Our starting design was a nanobody of 121 residues, posed against the ribosomal silencing factor RsfS from Candidatus Kinetoplastibacterium, possibly only one domain of it. RsfS proteins bind the large ribosomal subunit and keep it from joining the small one. Everything said here about structure and binding was computed, not measured, and whether any of these designs really binds is unknown. Residues are numbered straight along each chain as shown, not by an antibody scheme.

Target, RsfS: MNDEITKLENCVISLLNDFKAKDIKIINTSKSTALFDKIIIATATSNTHARAIALNTSKLQKTFKYKKIKGHIEGIDNGEWIVIDLNYIIVHIMQTSIRNFYNLEDYWNNITL

Starting nanobody: QVQLVESGGGLVQAGGSLRLSCTASGYSVSELVMAWYRQAPGKERELVAAIRTDGKLLYADSVKGRFTISRDNTKNTVSLQMDSLKPEDTAVYYCNADRLILGGARRERFWGQGTQVTVSS

Here is the predicted structure of the unmutated complex.
Amino acid sequence: MNDEITKLENCVISLLNDFKAKDIKIINTSKSTALFDKIIIATATSNTHARAIALNTSKLQKTFKYKKIKGHIEGIDNGEWIVIDLNYIIVHIMQTSIRNFYNLEDYWNNITL
Amino acid sequence: QVQLVESGGGLVQAGGSLRLSCTASGYSVSELVMAWYRQAPGKERELVAAIRTDGKLLYADSVKGRFTISRDNTKNTVSLQMDSLKPEDTAVYYCNADRLILGGARRERFWGQGTQVTVSS
């Protein structure tokens, strides 16, 4: 794995912990797709909490000078499920009921078996 | 491109019923996560009900037992039956579709224009 991607992952995890996101899950996707290497899923307790996490996580795009992607943050106005595209890492901030309903973890877990 | 058109909104007295309908074009509702959201003036948009591609349902606690979401794949529609309506249910109701890409790692979200539901006391 590229050292820059590992640094980005560590920065994301540190930020999620600092903002008190819950149930952080890291999924390695590099053998399943060429489009990104990791998915990180974390739970927020409210719309405002999710927005705060997402806005600060999105700033990592500038720090790492990755290719800027239009619409790299989606769902900020809703706050129940926000997606932050950091090129090699896709970050999902979800509230509990939405996370359980969509169950993204099960999809990825099943294809690795 | 997915287009969503809502219908069925209106004015109703408390305790009454309405049925909202959402017709999709450009994609099959059987391949989308379909949902209803609502937004009252001065409040944030909130989830009301959702149906997964495999039929799993989600309801907001405030509407459980009163509202029913359903999908008709042949008409390419999703509906919301709203019973025992309360003044608190007054809002603009939006149809939502999520097209999940790579098992939900990414998504495309589509919204209708909304339909007004007003419940008088």

In the starting model, the nanobody sat on a mixed surface of helix, strand and loop. From CDR1, Val33 lay against the target's Phe101 and Tyr102, two neighbors on a helix. CDR2 worked the same patch: Ala50, Arg52, Lys56 and Leu58 all touched Phe101, and Arg52 also hydrogen-bonded to its backbone. CDR3 reached across to the rest. Leu102, Ala105 and Arg106 met the target's Phe36, Arg106 also paired its charge with Asp85, and Arg107 gripped Glu74 and Trp81. At the framework edge, Glu44 formed a salt bridge with the target's Arg51. This design was our first reference.

The first round carried two edits, Arg52 to Lys in CDR2 and Gly104 to Thr in CDR3. The pair came out far behind in the prediction, and the reference stayed as it was. Arg52 had been lying on the target's Phe101 and hydrogen-bonding to its backbone, while Gly104 only grazed Trp81, His92 and Leu104. With both edits in place, the model gave no pose reliable enough to read new contacts from. Lysine keeps the positive charge but has a smaller polar group than arginine, which may have weakened the hold on Phe101. Since the edits came together, neither can be blamed alone.

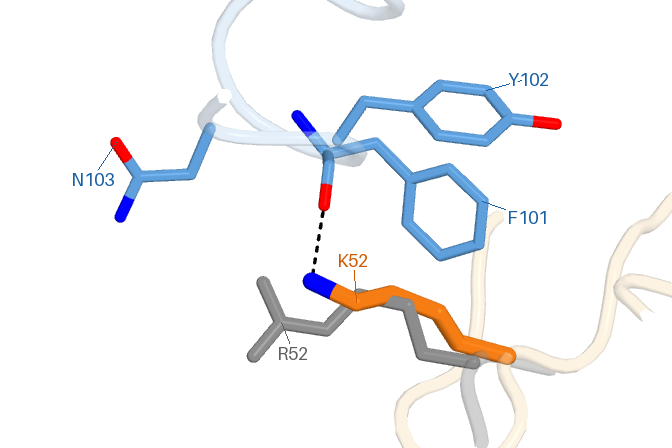
Arg52 to Lys, with the old side chain in gray, the new one in orange, and the target's Phe101, Tyr102 and Asn103 in blue. In every panel, a dashed line is a polar contact in that particular model; the text counts only contacts that most of the models share.

The next round had Gly103 to Leu and Arg107 to Leu, both in CDR3. In silico, this version underperformed the reference, which was kept. Gly103 had made only light contact with the target's Leu104, Tyr107 and Trp108. Arg107 had been far busier, with a salt bridge to Glu74, a hydrogen bond to the backbone of Trp81, and packing against both residues. The variant's own pose was too uncertain to interpret. A leucine at 107 has no charge to offer Glu74, which probably hurt, though the edit at 103 may have contributed.

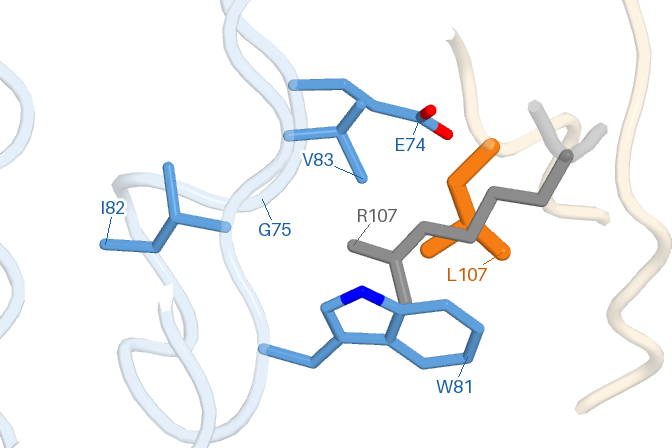
Arg107 to Leu, laid onto the earlier design's pose, near the target's Glu74, Gly75, Trp81, Ile82 and Val83.

Then came Asp98 to Asn and Arg107 to Gly, again both in CDR3. The predicted effect was strongly negative, and the reference did not change. In the reference, Asp98 hydrogen-bonded to the target's Tyr102, and Arg107 held Glu74 and Trp81 as before. No dependable pose came back for the double variant. Glycine has no side chain with which to replace arginine's charge or reach, a likely part of the loss, but the share owed to Asn98 can't be separated out.

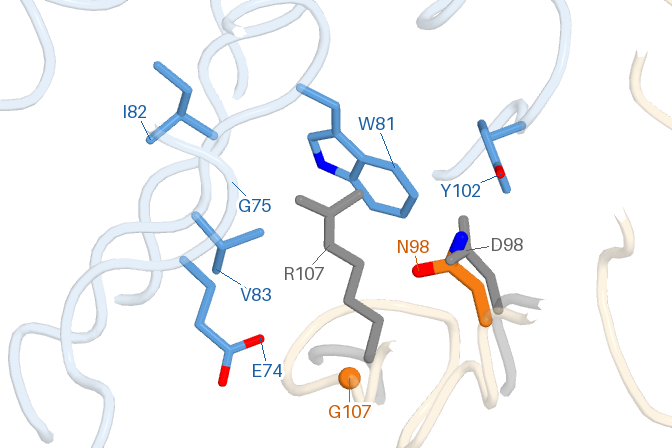
Arg107 to Gly and Asp98 to Asn, with the target's Glu74, Gly75, Trp81, Ile82, Val83 and Tyr102.

A single edit followed, Arg106 to Phe in CDR3. It outperformed the reference in silico and became the new reference. The old arginine had touched the target's Phe36 and paired its charge with Asp85. The new phenylalanine gave up that salt bridge, kept Phe36, and added contact with Ile90 on a strand. The likely reason is that an aromatic side chain suits these two nonpolar neighbors better than a charged one, enough in the prediction to outweigh the lost charge pair.

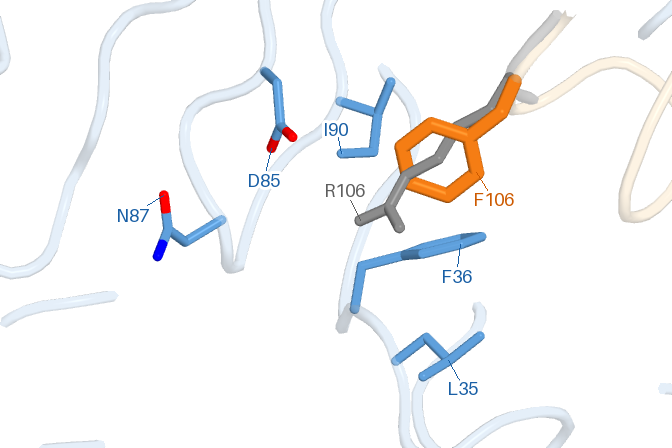
Arg106 to Phe, beside the target's Leu35, Phe36, Asp85, Asn87 and Ile90.

With Phe106 in place, the next round brought Val33 to Asp in CDR1 and Leu57 to Ala in CDR2. The predicted effect was positive, and both edits were carried forward. Val33 had rested on the target's Phe101 and Tyr102, whereas Asp33 kept only Tyr102. Position 57 merely brushed Phe101 before and after. Elsewhere, Asp98 lost its hydrogen bond to Tyr102 and Leu100 its packing there, while the nanobody's Arg109 gained contact with Glu74 and a hydrogen bond to Asn78. Those new polar links may have helped, but the contacts don't settle which edit mattered.

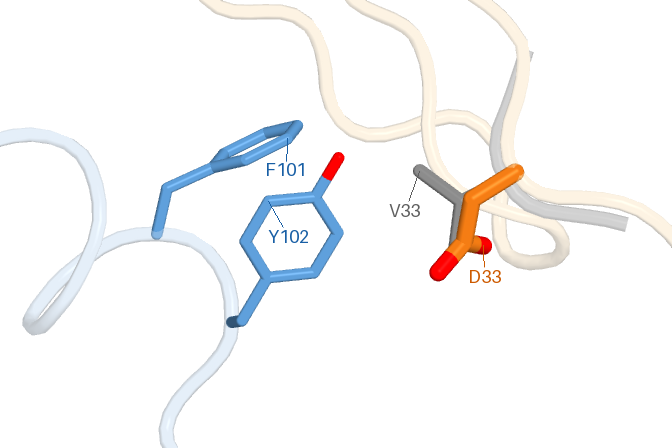
Val33 to Asp, with the target's Phe101 and Tyr102.

The following round combined Asp33 to Thr with Ala105 to Val in CDR3. It came out behind in the prediction, so the reference, with its Asp33 and Ala105, stood. On paper the variant gained contacts. Thr33 touched both Phe101 and Tyr102 of the target, and Val105 kept Phe36 and the backbone hydrogen bond to His92 while adding Ile39, Ile90 and Trp108. Asp98 and Leu100 also regained their links to Tyr102. Against that, Arg109 lost its hydrogen bond to Asn78. That single loss hardly explains the result, and the two edits can't be told apart here.

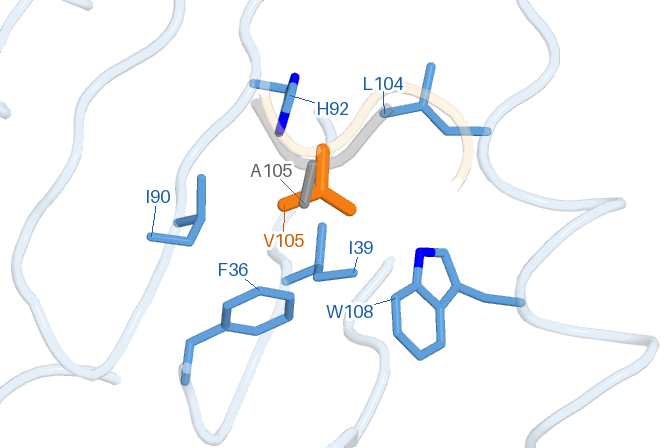
Ala105 to Val, near the target's Phe36, Ile39, Ile90, His92, Leu104 and Trp108.

Next was Glu31 to Lys in CDR1, on its own. The predicted effect was neutral, and the reference was retained. Neither the glutamate nor the lysine made any steady contact with the target. Even a full reversal of charge would be expected to matter little at a position that far from the surface.

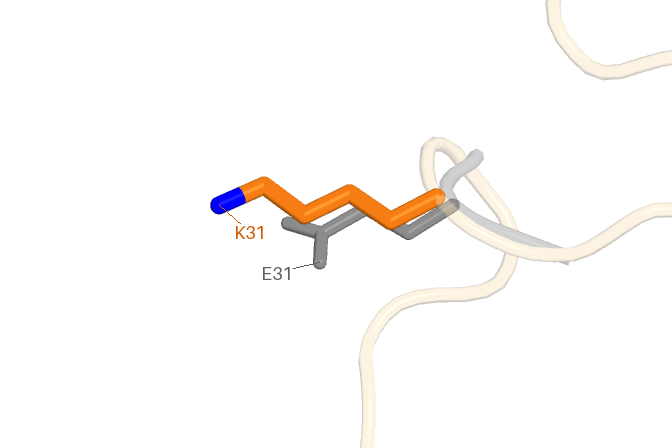
Glu31 to Lys, with no target residue close enough to be drawn.

Another CDR3 pair came after it, Gly103 to Leu and Phe106 to Lys. This one underperformed in silico, and the reference was unchanged. Leu103 did find partners, packing on the target's Thr33 and Trp108, with a backbone hydrogen bond to Tyr107. Lys106 formed a salt bridge with Asp85 and still touched Ile90, but lost Phe36. Meanwhile Arg107 lost its packing and salt bridge with Glu74. Swapping an aromatic ring for a charged chain beside Phe36 probably cost something, though the edit at 103 clouds the reading.

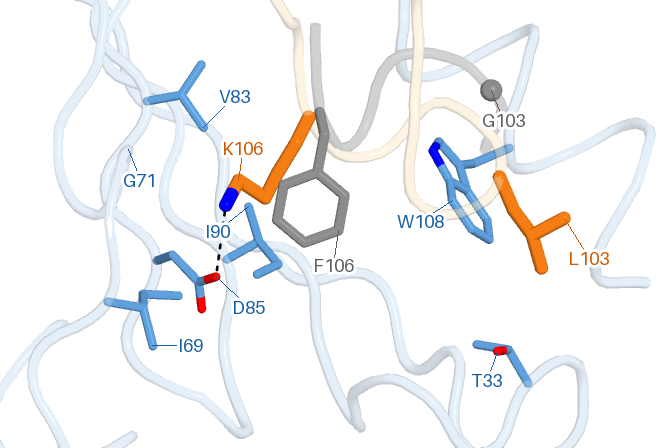
Phe106 to Lys and Gly103 to Leu, with the target's Thr33, Ile69, Gly71, Val83, Asp85, Ile90 and Trp108.

The next round placed methionine at two neighboring CDR3 positions, Phe106 to Met and Arg107 to Met. It fell far behind in the prediction, and the reference held. Phe106 had been packing on the target's Phe36, Asp85 and Ile90, and Arg107 on Glu74 and Trp81, with its salt bridge and hydrogen bond. The variant produced no pose firm enough to compare. Methionine is uncharged, so the pairing with Glu74 would have been lost at 107. How much the change at 106 added is unknown.

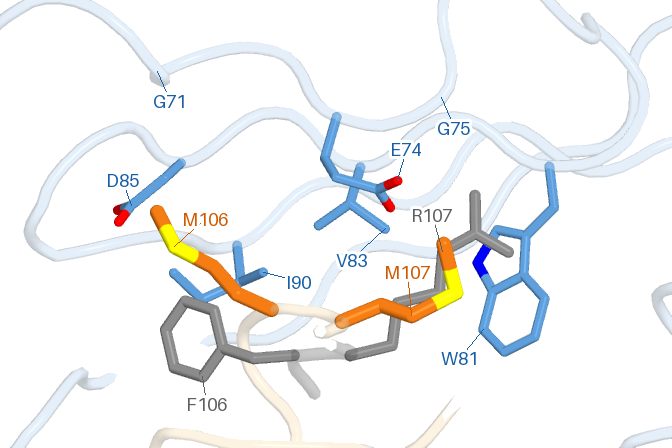
Arg107 to Met and Phe106 to Met, laid onto the earlier design's pose, with the target's Gly71, Glu74, Gly75, Trp81, Val83, Asp85 and Ile90.

Arg107 to Tyr then stood alone. The predicted effect was negative, and the reference kept its arginine. Tyr107 did a fair imitation: it packed on the target's Glu74, Trp81 and Val83, and kept the hydrogen bond to the backbone of Trp81. Leu100 and Leu102 also picked up contacts, with Tyr102 and Leu35. What disappeared was the salt bridge to Glu74, along with Arg109's contacts to Glu74 and Asn78. The simplest inference is that a neutral ring, however well packed, doesn't replace a positive charge facing Glu74.

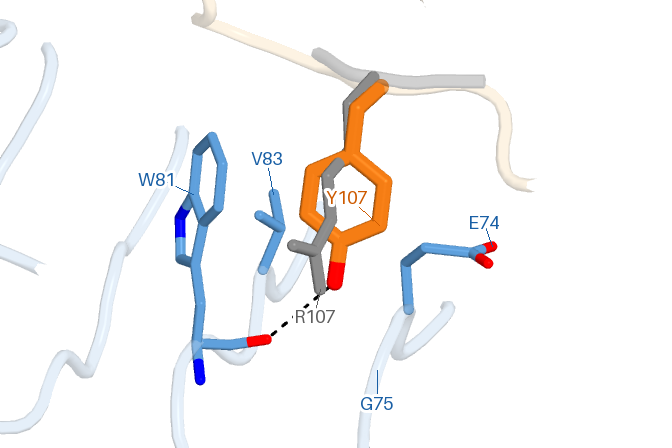
Arg107 to Tyr, with the target's Glu74, Gly75, Trp81 and Val83.

The round after that held one edit, Ala105 to Ile. It came out behind the reference in silico and was not carried forward. Ala105 had touched the target's Phe36 and made a backbone hydrogen bond to His92. Ile105 preserved both and added Ile39, Ile90 and Trp108. The contacts therefore don't explain the drop. The larger side chain may crowd this spot at a cost that a list of contacts doesn't show.

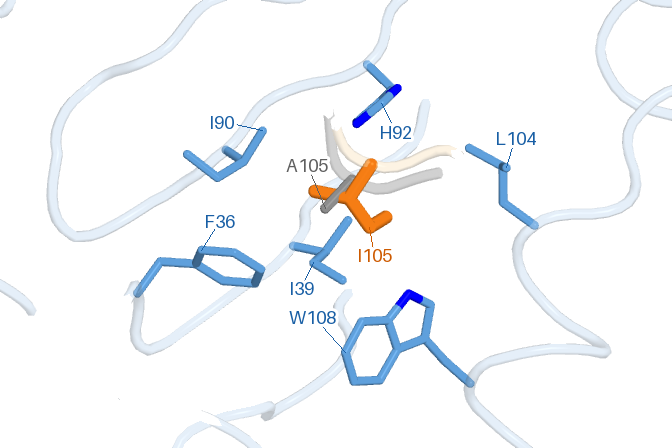
Ala105 to Ile, near the target's Phe36, Ile39, Ile90, His92, Leu104 and Trp108.

Position 107 came up again with Arg107 to Gln. In the prediction it landed far behind, and the reference stayed put. Gln107 only skimmed the target's Glu74, Trp81 and Val83, with neither the salt bridge nor the hydrogen bond. The disturbance spread: Ala105 lost its backbone hydrogen bond to His92, and Arg109 let go of Glu74 and Asn78. New packing by Leu100 on Tyr102 and Leu102 on Trp108 did not make up for it. Glutamine is polar but carries no charge, which probably matters opposite Glu74.

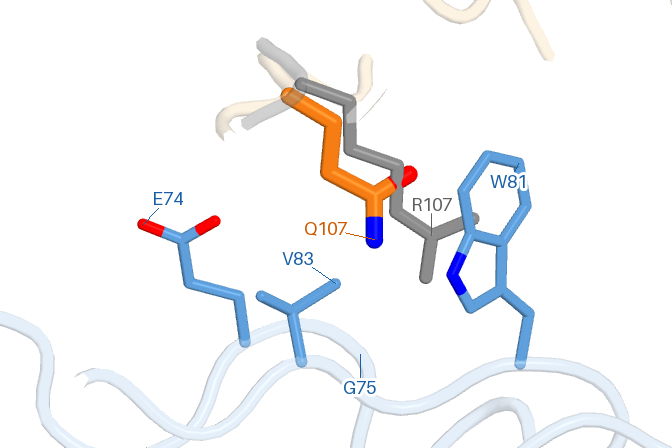
Arg107 to Gln, with the target's Glu74, Gly75, Trp81 and Val83.

Arg107 to Leu, seen earlier beside another edit, now appeared by itself. The predicted effect was strongly negative, and the reference remained. The arginine's salt bridge with the target's Glu74 and its hydrogen bond to the backbone of Trp81 are both beyond a leucine side chain, which is nonpolar. The model again offered no pose worth reading in detail. This time, no second edit shared the blame.

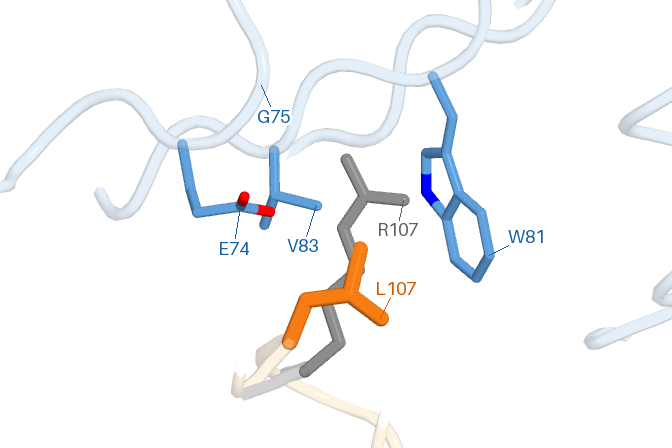
Arg107 to Leu as a single edit, laid onto the earlier design's pose, with the target's Glu74, Gly75, Trp81 and Val83.

The next pair was Gly104 to Arg and Ala105 to Pro. It underperformed by a wide margin in silico, leaving the reference in place. Gly104 had only grazed the target's Trp81, His92 and Leu104, and Ala105 had supplied the contact with Phe36 and the backbone hydrogen bond to His92. No trustworthy pose emerged. A large charged side chain replacing glycine might well be hard to fit, but proline arrived in the same round, so the cause stays open.

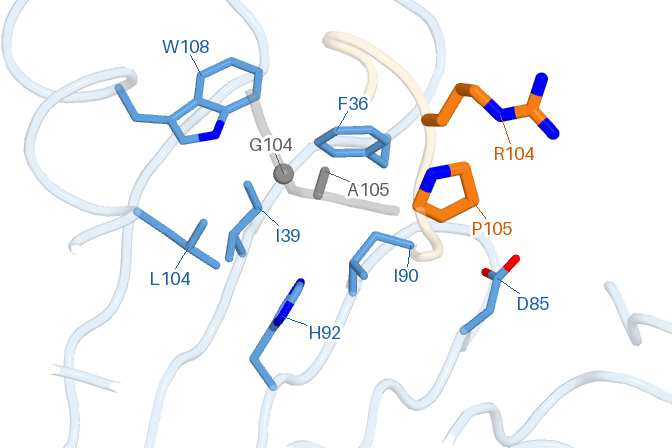
Ala105 to Pro and Gly104 to Arg, laid onto the earlier design's pose, with the target's Phe36, Ile39, Asp85, Ile90, His92, Leu104 and Trp108.

Glu31 to Lys returned in the following round, this time with Ala50 to Pro in CDR2. The pair came out ahead in the prediction, and both edits entered the new reference. Lys31 still had no steady contact with the target, and Pro50 packed on Phe101 just as Ala50 had. In the framework, Tyr37 gained contact with the target's Asn78, and Leu47 with Glu80. Because Glu31 to Lys alone had made no difference on the same background, the gain most likely came from Pro50, perhaps because proline is more rigid.

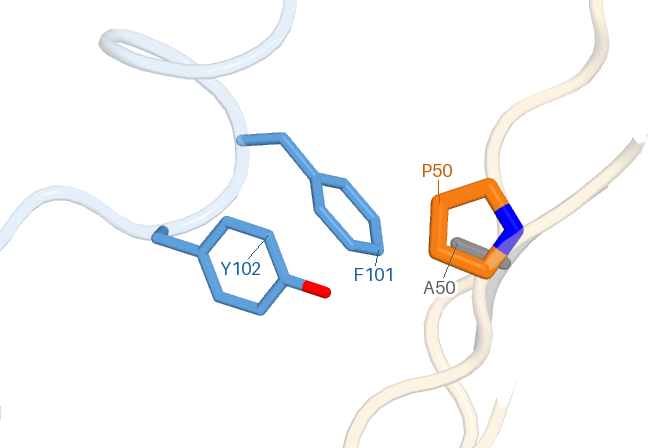
Ala50 to Pro, with the target's Phe101 and Tyr102.

Then came Ala105 to Gln and Arg109 to Tyr, both in CDR3. The predicted effect was strongly negative, and the reference was not replaced. Gln105 still touched the target's Phe36, but the backbone hydrogen bond to His92 was gone. Tyr109 packed on Gly75 and Asn78 and hydrogen-bonded to Asn78 and to the backbone of Trp81, yet Arg109's salt bridge with Glu74 was lost. Phe106 came away from Phe36 and Ile90, and Arg107 lost its own salt bridge with Glu74. Losing positive charge near Glu74 probably contributed, but the two edits weren't tested apart.

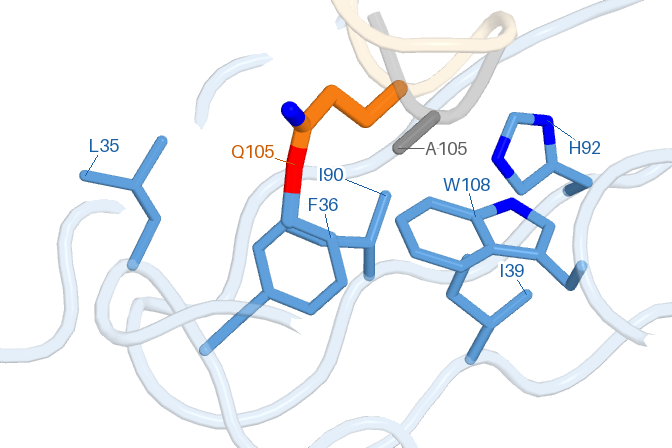
Ala105 to Gln, near the target's Leu35, Phe36, Ile39, Ile90, His92 and Trp108.

That was the last round, so the reference from the round with Pro50 finished as the overall best. It differs from the starting nanobody by five edits, Glu31 to Lys, Val33 to Asp, Ala50 to Pro, Leu57 to Ala and Arg106 to Phe, and is predicted to bind far better than the start.

Final nanobody: QVQLVESGGGLVQAGGSLRLSCTASGYSVSKLDMAWYRQAPGKERELVAPIRTDGKALYADSVKGRFTISRDNTKNTVSLQMDSLKPEDTAVYYCNADRLILGGAFRERFWGQGTQVTVSS

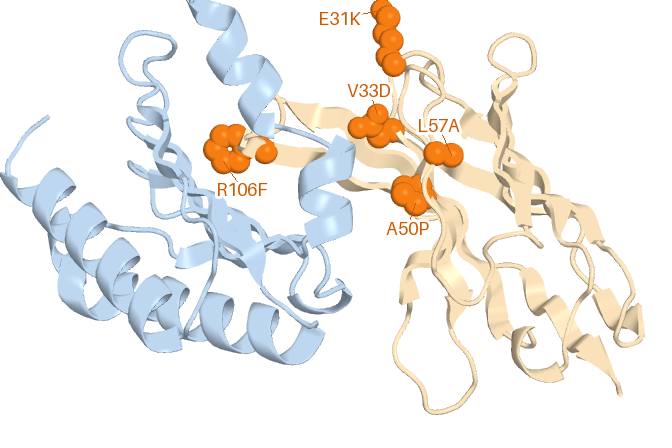
The whole final complex, with the target in pale blue, the binder in pale orange, and the side chains that differ from the start as orange spheres.

So what does this target seem to want? The predictions favor, above all, an arginine at binder position 107, facing the target's Glu74 and Trp81. Leucine, tyrosine and glutamine each fell behind there as single edits, and glycine and methionine did so in company. Tyrosine, which kept the packing and the hydrogen bond, lost less than leucine or glutamine alone. Arg109 appears to support the same acidic spot, though its one replacement was tested alongside another edit.

At position 106, beside Phe36 and Ile90, the predictions favor an aromatic side chain: phenylalanine beat arginine on its own. Lysine and methionine also trailed, but never alone. At 105 they favor small alanine. Isoleucine fell behind by itself despite added contacts, and valine, proline and glutamine did so in pairs, so extra touching is no guarantee of a better design.

Around the target's Phe101 and Tyr102, the favored surface combines Pro50, Arg52, Lys56 and Leu58, with Asp33 against Tyr102. The case for Pro50 is fairly good, that for Asp33 less certain, since it arrived with Ala57. Keeping Arg52, Gly103 and Gly104 looks prudent, though each was changed only alongside another edit. Position 31, out of reach of the target, seems free to vary. What the predictions advise against most clearly is giving up the positive charge opposite Glu74, or adding bulk at 105 merely to collect contacts.